The target, a DUF306 domain-containing protein from Paracoccaceae: MRYLALLAVLAATPLSAQNFDGIYRPAGPAGEGWNCQVVGADGGAIAIRGELFQAVGSTCRLTNPIQIRRMEGMLFNGACESEGTQENHRFFLMLTPDGVVALRGDGAVINLARCPS

The starting binder, a nanobody of 120 residues: EVQLAESGGGLVEPGGSLRLSCAASGRTDGIGNMGWGRQAPGKQRELVATIFTNGNTHYVDSVKGRFTISRDNAKNTVYLQMNSLKPEDTAVYYCNALYDIGSGFLDDSWGQGTQVTVSS

Here is the predicted structure of the unmutated complex.
């Protein structure tokens, strides 16, 4: 009995050292009272799912990921749509103990806490 | 930018009532939820009540049943009716608004505060 040599095909894997996927609310007092149930609603939830950053009244597609060495952060290009209006932003996402911090290239920041599961 | 102006604070005896008002001005069309926080001497600011754009409300447990938040969207004004006031409600009360700064990023604005003092 002989094992056949299995030729391992190395497929290029996507750069995904961090998994940002989750359901979130604003961190701190401002996020208290959010119900964590309705993605995209005020007082509901904010979601990161695959390439999508889904916030209140806005959806951004995050592409061209760049892993930041020696930290749990990634840079993205973000194409955002709000009520038919398009905006493009640079995104930096970083894992935190309680969720994710998202920074935009214009300096805007949102701190996100994970919703209870 | 959103600017918030509080009014209605003052001195009241225990068991009394006050009504706080907060008018928003400036770029008000992006405002999501509005609310009230308070900060007692030597303590951190806590959010007390929030009213969301769909009219739903949230209260911290210590004020449930005594405080009522309401909103007049036409005037961009939020109110806090405070009944059955207790000495532990003594604090500076700050109006708060959470607003969209583009692409679903949220920022908050706080007013300068109005003093509420509950003492006999």
């Amino acid at each position: 009995m002989r094992y056949l040599a299995l030729l391992a095909v190395l497929a290029a894997t996507p750069l995904s050292a961090q998994n940002f996927d989750g359901i979130y609310r604003p961190a701190g007092p401002a996020g208290e009272g959010w119900n964590c149930q309705v993605v995209g609603a005020d007082g509901g939830a904010i979601a990161i799912r695959g390439e999508l950053f889904q916030a209140v009244g806005s959806t951004c597609r995050l592409t061209n990921p760049i892993q930041i060495r020696r930290m749990e952060g990634m840079l993205f290009n973000g194409a955002c749509e709000s009520e038919g209006t398009q905006e493009n932003h640079r995104f930096f996402l970083m894992l935190t103990p309680d969720g994710v911090v998202a920074l935009r290239g214009d300096g805007a920041v949102i701190n996100l806490a994970r919703c209870p599961s | 930018e959103v600017q918030l102006a509080e009014s209605g604070g003052g001195l009241v005896e225990p068991g009394g009532s006050l009504r706080l008002s907060c008018a928003a001005s400036g770029r008000t069309d992006g405002i999501g939820n509005m609310g009230w926080g308070r900060q007692a001497p030597g303590k951190q600011r806590e959010l007390v009540a929030t009213i969301f754009t769909n009219g739903n409300t949230h209260y911290v447990d210590s004020v449930k049943g005594r405080f009522t938040i309401s909103r007049d969207n036409a005037k961009n004004t939020v109110y806090l009716q405070m009944n059955s006031l207790k000495p532990e409600d003594t604090a500076v009360y700050y109006c708060n608004a959470l607003y969209d700064i583009g692409s679903g990023f949220l920022d908050d604005s706080w007013g300068q505060g109005t003093q509420v003092t509950v003492s006999s």

Numbering runs sequentially along each chain, with no antibody scheme. The site includes a largely hydrophobic patch on the target's strands (F53, F91, A102, I110), with R104 beside it, loops bearing W34, D42 and V56, and a helical stretch from P29 to E32. The binder's CDR3 meets the strands, its CDR1 and CDR2 meet target D42, and its framework touches target P29.

Every structure here, and every gain or loss in binding, is computed rather than measured. Each trial mutates the parent, meaning the best design so far.

Trial 1 is F105→M. Binder F105, in CDR3, packs against target F53, F91, A102, R104, A108, V109 and I110. Predicted binding after the mutation is reduced, and the parent stays. The variant has no reliable pose, so its contacts are unknown. Methionine is hydrophobic, but its flexible chain probably fills this pocket less well than a flat, rigid ring.

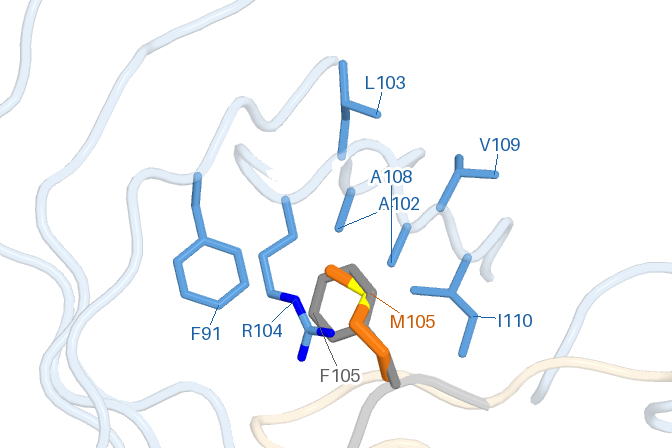
F105→M among target F91, A102, R104 and I110, with the old side chain gray, the new one orange and target residues blue. The close-ups each come from a single predicted structure, whose polar contacts are dashed; the text goes by what most predictions agree on, which may be fewer bonds.

Trial 2 is G104→E. This CDR3 glycine only grazes target A55, V56, S58 and I110. The variant's predicted interaction loses a great deal of strength against the parent, and no dependable pose emerges. A lightly touching glycine can still matter: it may sit where no side chain fits, or allow a backbone turn that other residues resist.

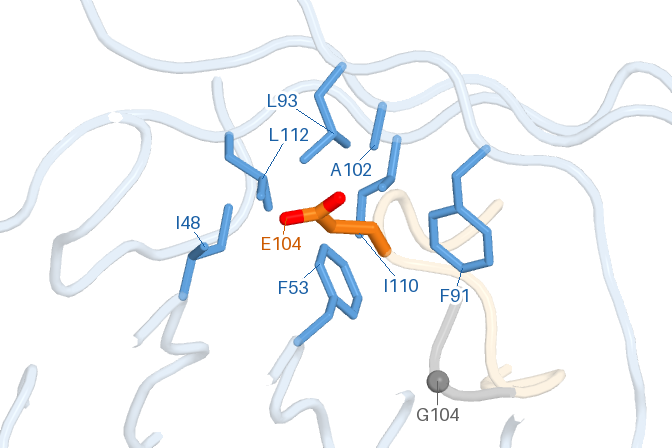
G104→E laid onto the parent's pose, near target F53, F91 and I110.

Trial 3 is G104→Y + L106→M, changing the same glycine and a CDR3 leucine that rests on target W34 and I110. The model expects binding to fall sharply. It cannot place the variant with confidence, and the two effects cannot be separated, though a bulky ring at binder position 104 could meet the same obstacle as glutamate.

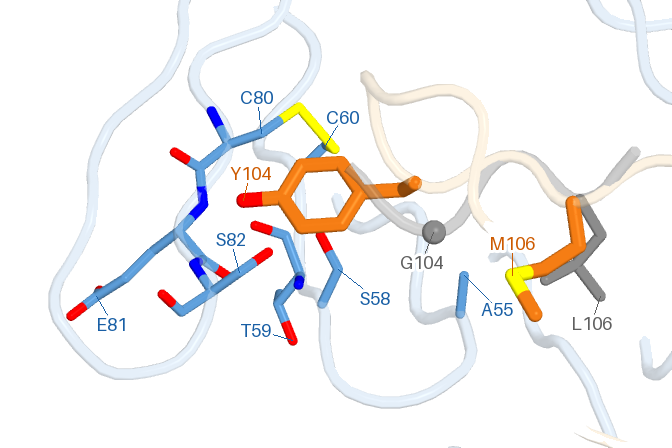
G104→Y + L106→M laid onto the parent's pose, with target A55, S58, C60 and C80.

Trial 4 is D100→Q + F105→W, both in CDR3. The aspartate just brushes target V56, while the phenylalanine occupies the hydrophobic pocket. Under this pair, predicted binding is much worse, with no trustworthy pose. Tryptophan may be too large for the pocket, but removing the aspartate's charge could also contribute.

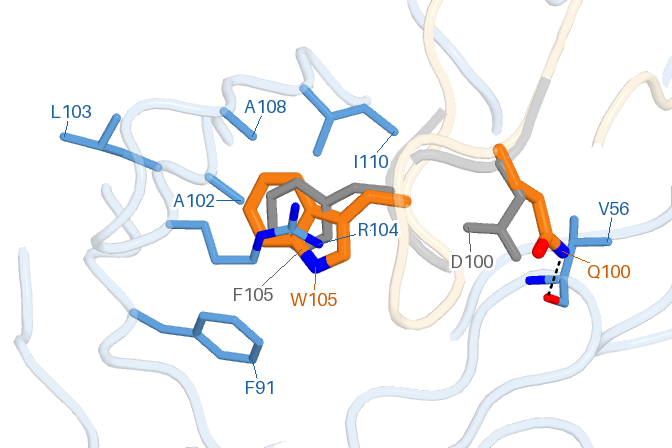
D100→Q + F105→W with target V56, F91, R104 and I110.

Trial 5 is N33→S + S103→A. Binder N33, in CDR1, makes backbone and side-chain hydrogen bonds with target D42. Binder S103, in CDR3, hydrogen-bonds to target E87 and H89, makes a backbone hydrogen bond with S58, and packs on C80. This form is predicted to grip the target more tightly, and it becomes the parent.

Binder S33 now hardly reaches target D42, and binder A103 keeps only the packing on target C80. The contacts do not explain the gain, and neither mutation can be credited alone. One possibility is that the lost hydrogen bonds did not repay the cost of stripping water from their polar groups.

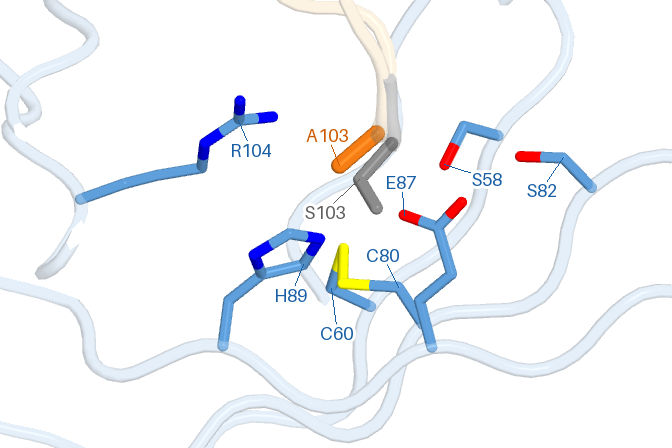
S103→A with target S58, C80, E87 and H89.

Trial 6 is G104→I, returning to the binder glycine that skims target A55, V56, S58 and I110. What the variant does to predicted binding is reduce it greatly, and its pose is uncertain. A hydrophobic residue thus fares as badly as a charged one, which suggests a problem of space or backbone shape.

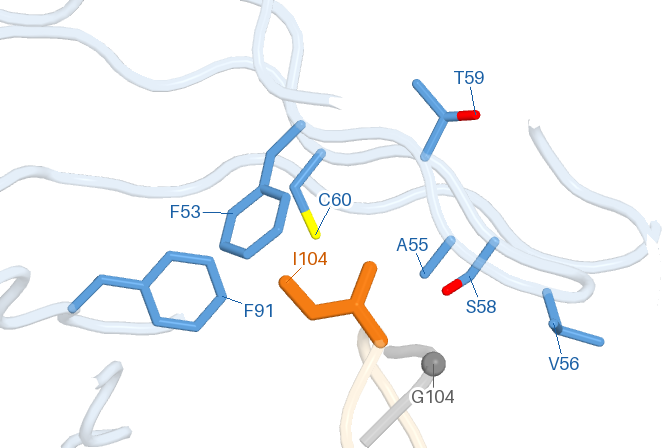
G104→I with target F53, A55, V56 and S58.

Trial 7 is I101→V + G102→R. Both CDR3 residues make backbone hydrogen bonds with target R104. Predicted binding after the pair is reduced, so neither is kept. Binder V101 has no stable contact, and binder R102 forms a salt bridge with target D106 but sits close to the like charge of target R104. Elsewhere, binder A103 gains a backbone hydrogen bond with target S58, and binder L98 leaves target A30. Repulsion and the lost bonds to the target arginine plausibly outweigh the new salt bridge.

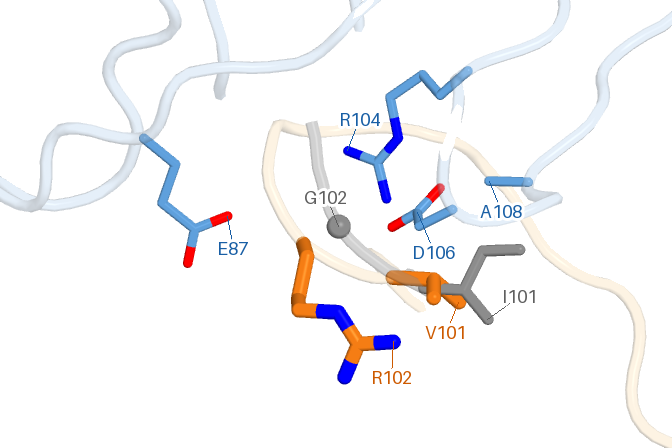
I101→V + G102→R with target E87, R104 and D106.

Trial 8 is F52→I + F105→K. Binder F52, in CDR2, lies against target G33, W34, D42 and G43, and binder F105 fills the pocket on the strands. The modelled interaction loses much of the parent's strength, and no pose is convincing. Lysine would bring a positive charge into a greasy pocket beside target R104, a likely penalty, although the other lost ring may matter too.

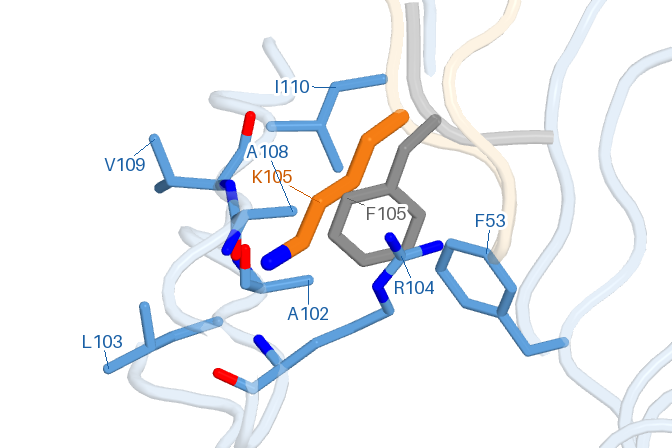
F105→K laid onto the parent's pose, among target F53, A102, R104 and I110.

Trial 9 is S33→Y + L106→V. The binder's serine makes glancing contact with target D42, and its leucine packs on target W34. The model expects binding to fall steeply and offers no secure pose. Tyrosine might crowd the target loop, or the shorter valine might fail to reach the tryptophan. This trial cannot distinguish the two.

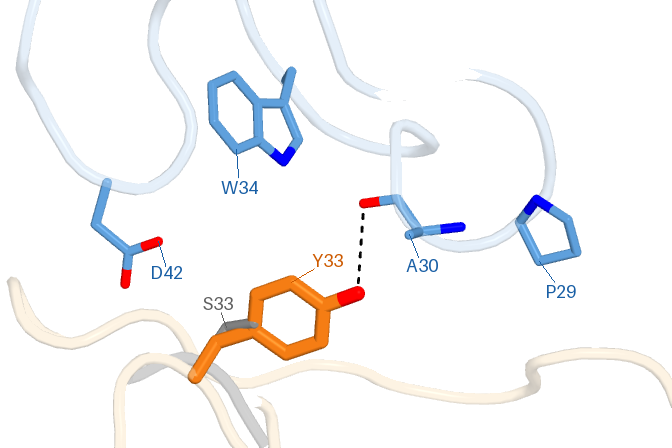
S33→Y with target P29, A30, W34 and D42.

Trial 10 is G32→W, at a CDR1 glycine that lightly touches target D42. Under this mutation, predicted binding is worse, and the parent stands. The tryptophan does pack on target V56, but binder L98 loses its contact with target A30. The large double ring may shift the binder enough to cost more than it adds.

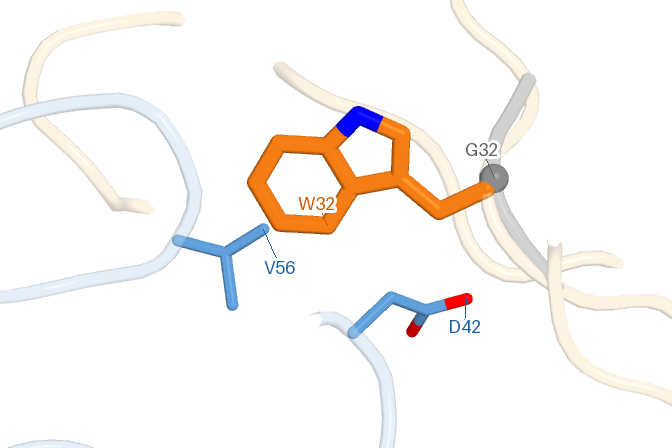
G32→W with target D42 and V56.

Trial 11 is F52→I + G104→A. It replaces the CDR2 ring lying on target G33, W34, D42 and G43, and the CDR3 glycine near target A55, V56, S58 and I110. This form is predicted to grip far less tightly, and its placement is unresolved. Even a methyl group may be too much at binder position 104, but isoleucine could equally be a poor substitute for the flat ring.

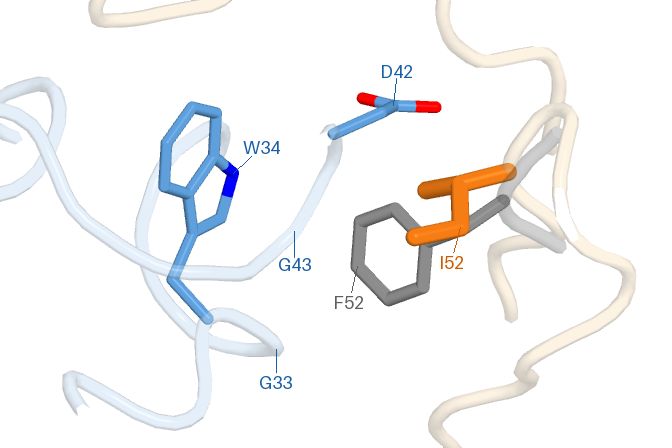
F52→I laid onto the parent's pose, with target G33, W34, D42 and G43.

Trial 12 is L98→M. This CDR3 leucine packs on target A30. The variant improves predicted binding relative to the parent and takes its place. Methionine keeps the contact with target A30 and also reaches P26, while in the binder's framework L47 gains packing on target E32 and W110 on target P29. The longer, unbranched side chain seems to let this face of the binder settle against the helical stretch.

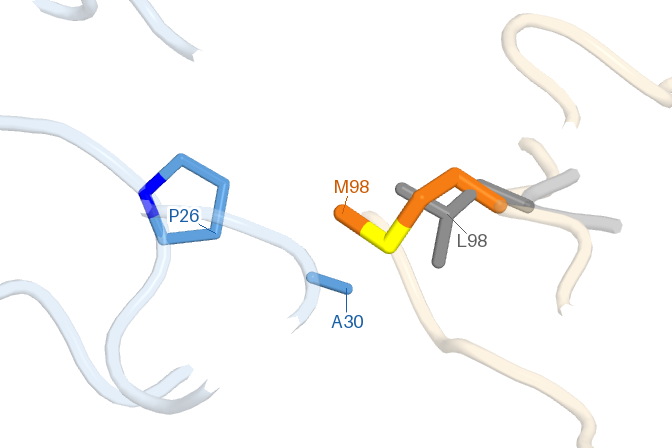
L98→M with target P26 and A30.

Trial 13 is I101→P, at a CDR3 residue whose backbone hydrogen-bonds to target R104. Predicted binding after the mutation is greatly reduced, with no credible pose. Proline has no amide hydrogen and restricts the backbone, so it probably disturbs the loop shape that meets the arginine.

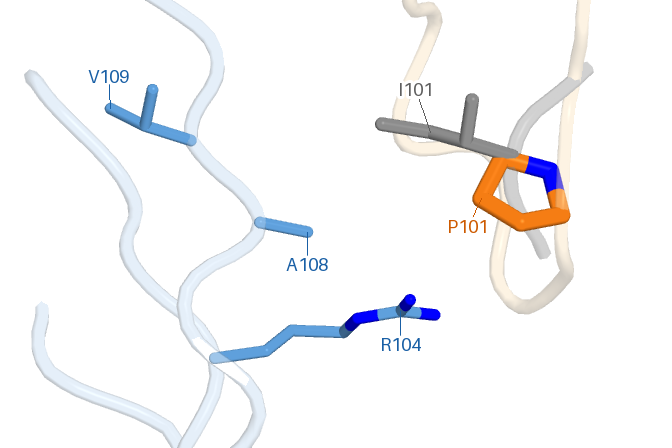
I101→P with target R104, A108 and V109.

Trial 14 is G32→Y, again at the CDR1 glycine that grazes target D42. The variant's predicted interaction gains strength over the parent, and the mutation is carried forward. Tyrosine packs on both target D42 and V56, and binder A103 gains packing on target R104. Tryptophan packed only on the valine, so the smaller ring with its polar tip may better suit a spot between an acidic and a hydrophobic residue. The comparison is imperfect, because tryptophan was tried before L98→M.

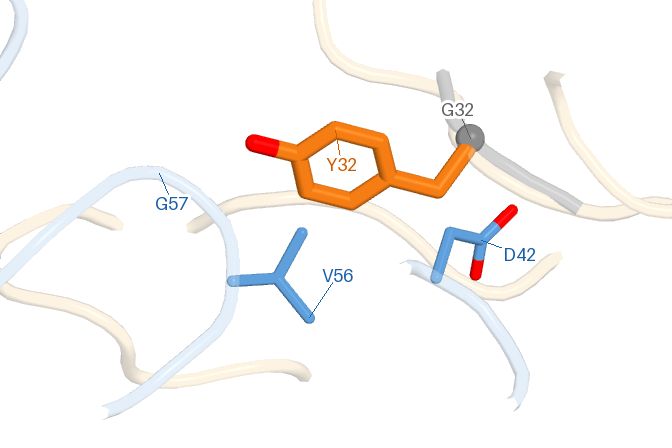
G32→Y with target D42, V56 and G57.

Trial 15 is T53→I. Binder T53, in CDR2, packs on target D42 and makes both backbone and side-chain hydrogen bonds with it. The model expects binding to fall, and the mutation is dropped. Isoleucine scarcely touches the aspartate, and binder F52 loses its packing there too. The threonine hydroxyl probably gives the carboxylate a partner that a hydrocarbon side chain cannot replace.

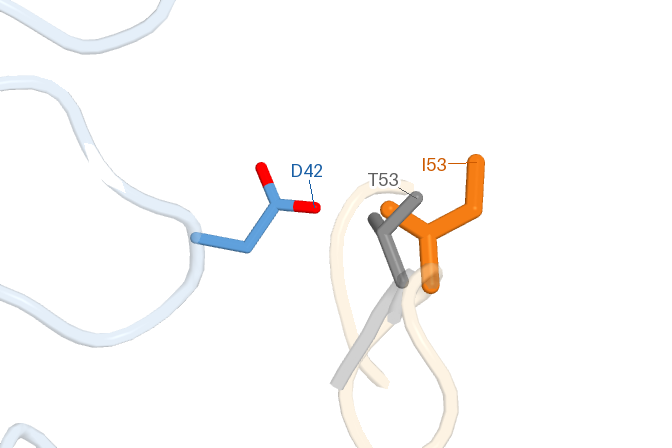
T53→I with target D42.

Trial 16 is F105→Y. In this parent, binder F105 contacts target F53, F91, A102, L103, R104, A108, V109 and I110. Under the mutation, predicted binding is much worse. Tyrosine touches the very same residues, so the contacts alone do not account for the loss. Its hydroxyl may be buried without a hydrogen-bonding partner, or may strain an already full pocket.

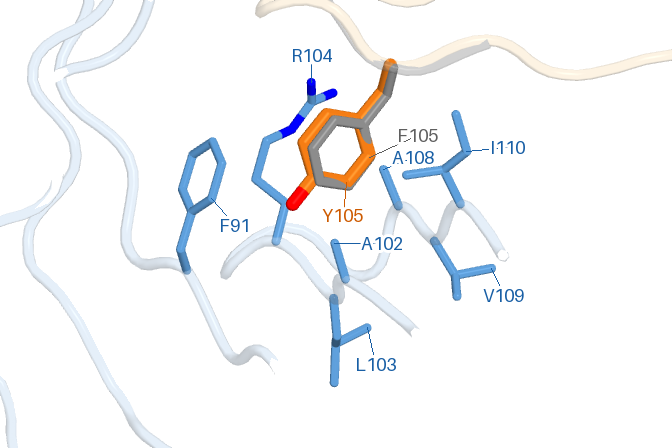
F105→Y among target F91, A102, L103, R104 and I110.

Trial 17 is F105→L, replacing the same pocket-filling ring. This form is predicted to grip the target less tightly. Leucine retains only target F53, F91 and I110. Binder I101 gains packing on target I110, and binder A103 and G104 gain backbone hydrogen bonds with target S58 and V56, respectively. However, binder T53 loses packing on target D42, and binder A103 on target R104. The loop appears to adjust around a smaller residue without making up for the underfilled pocket.

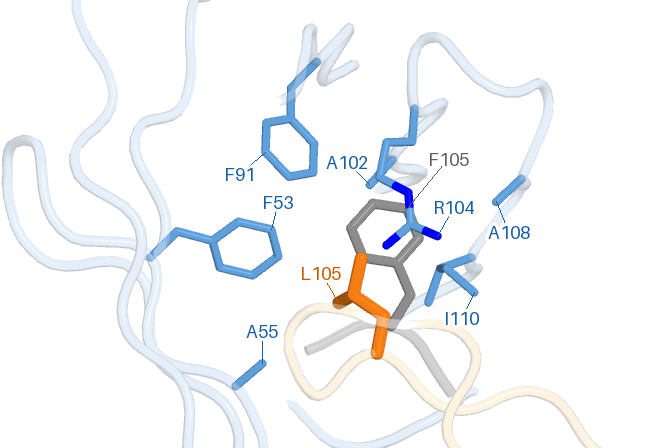
F105→L among target F53, F91, A102 and I110.

Trial 18 is F105→D, again at the binder ring enclosed by target F53, F91, I110 and their neighbours. The variant cuts predicted binding heavily relative to the parent, and it has no reliable pose. Aspartate is short and charged, so it would likely leave a cavity while being costly to bury, even with target R104 nearby.

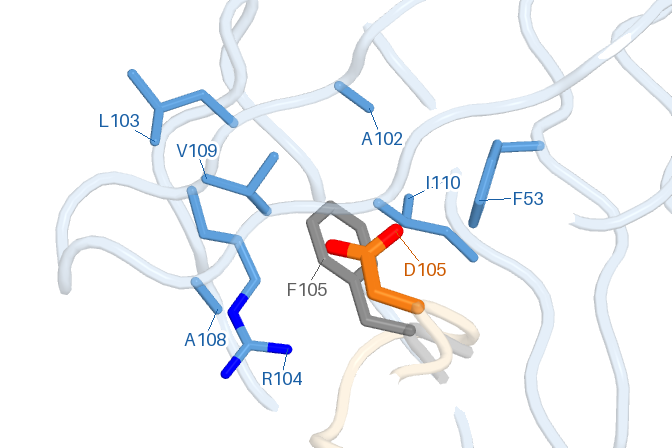
F105→D laid onto the parent's pose, among target F53, A102, R104 and I110.

The best design is the one from trial 14, carrying G32→Y + N33→S + L98→M + S103→A. It is predicted to bind far better than the start, and its interface is modelled with confidence.

Its sequence: EVQLAESGGGLVEPGGSLRLSCAASGRTDGIYSMGWGRQAPGKQRELVATIFTNGNTHYVDSVKGRFTISRDNAKNTVYLQMNSLKPEDTAVYYCNAMYDIGAGFLDDSWGQGTQVTVSS

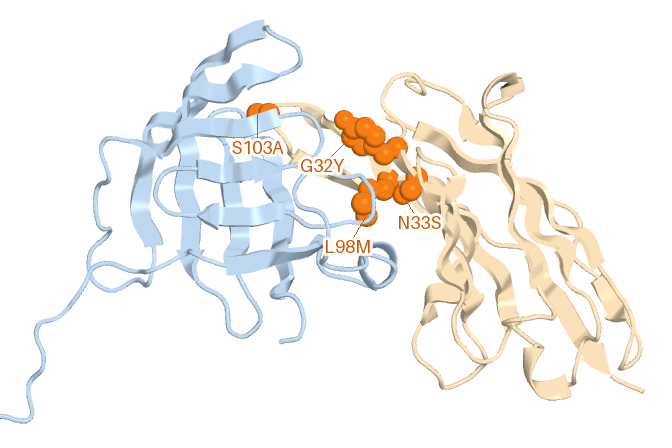
The whole final complex, with the target pale blue, the binder pale orange and the side chains that differ from the start as orange spheres.

Against this target, the predictions favor a CDR3 that places phenylalanine at binder position 105, in the pocket lined by target F53, F91, A102 and I110. Methionine and leucine fall short there, and tyrosine and aspartate do far worse. They also favor glycine at binder position 104, and binder I101 and G102 with their backbone bonds to target R104. Proline at 101 is best avoided, and probably so is a positive charge next to that arginine.

Around target D42, the predictions favor a hydrogen-bonding threonine at binder position 53 and a tyrosine at 32 that also covers target V56, with tryptophan a poorer choice. The small binder residues S33 and A103 are favored as a pair. At the helical stretch, methionine at binder position 98 is preferred to leucine, reaching target P26 and A30 while the framework rests on P29. Binder F52 and L106 both pack on target W34 and are sensible to keep, though they were only ever changed alongside other residues.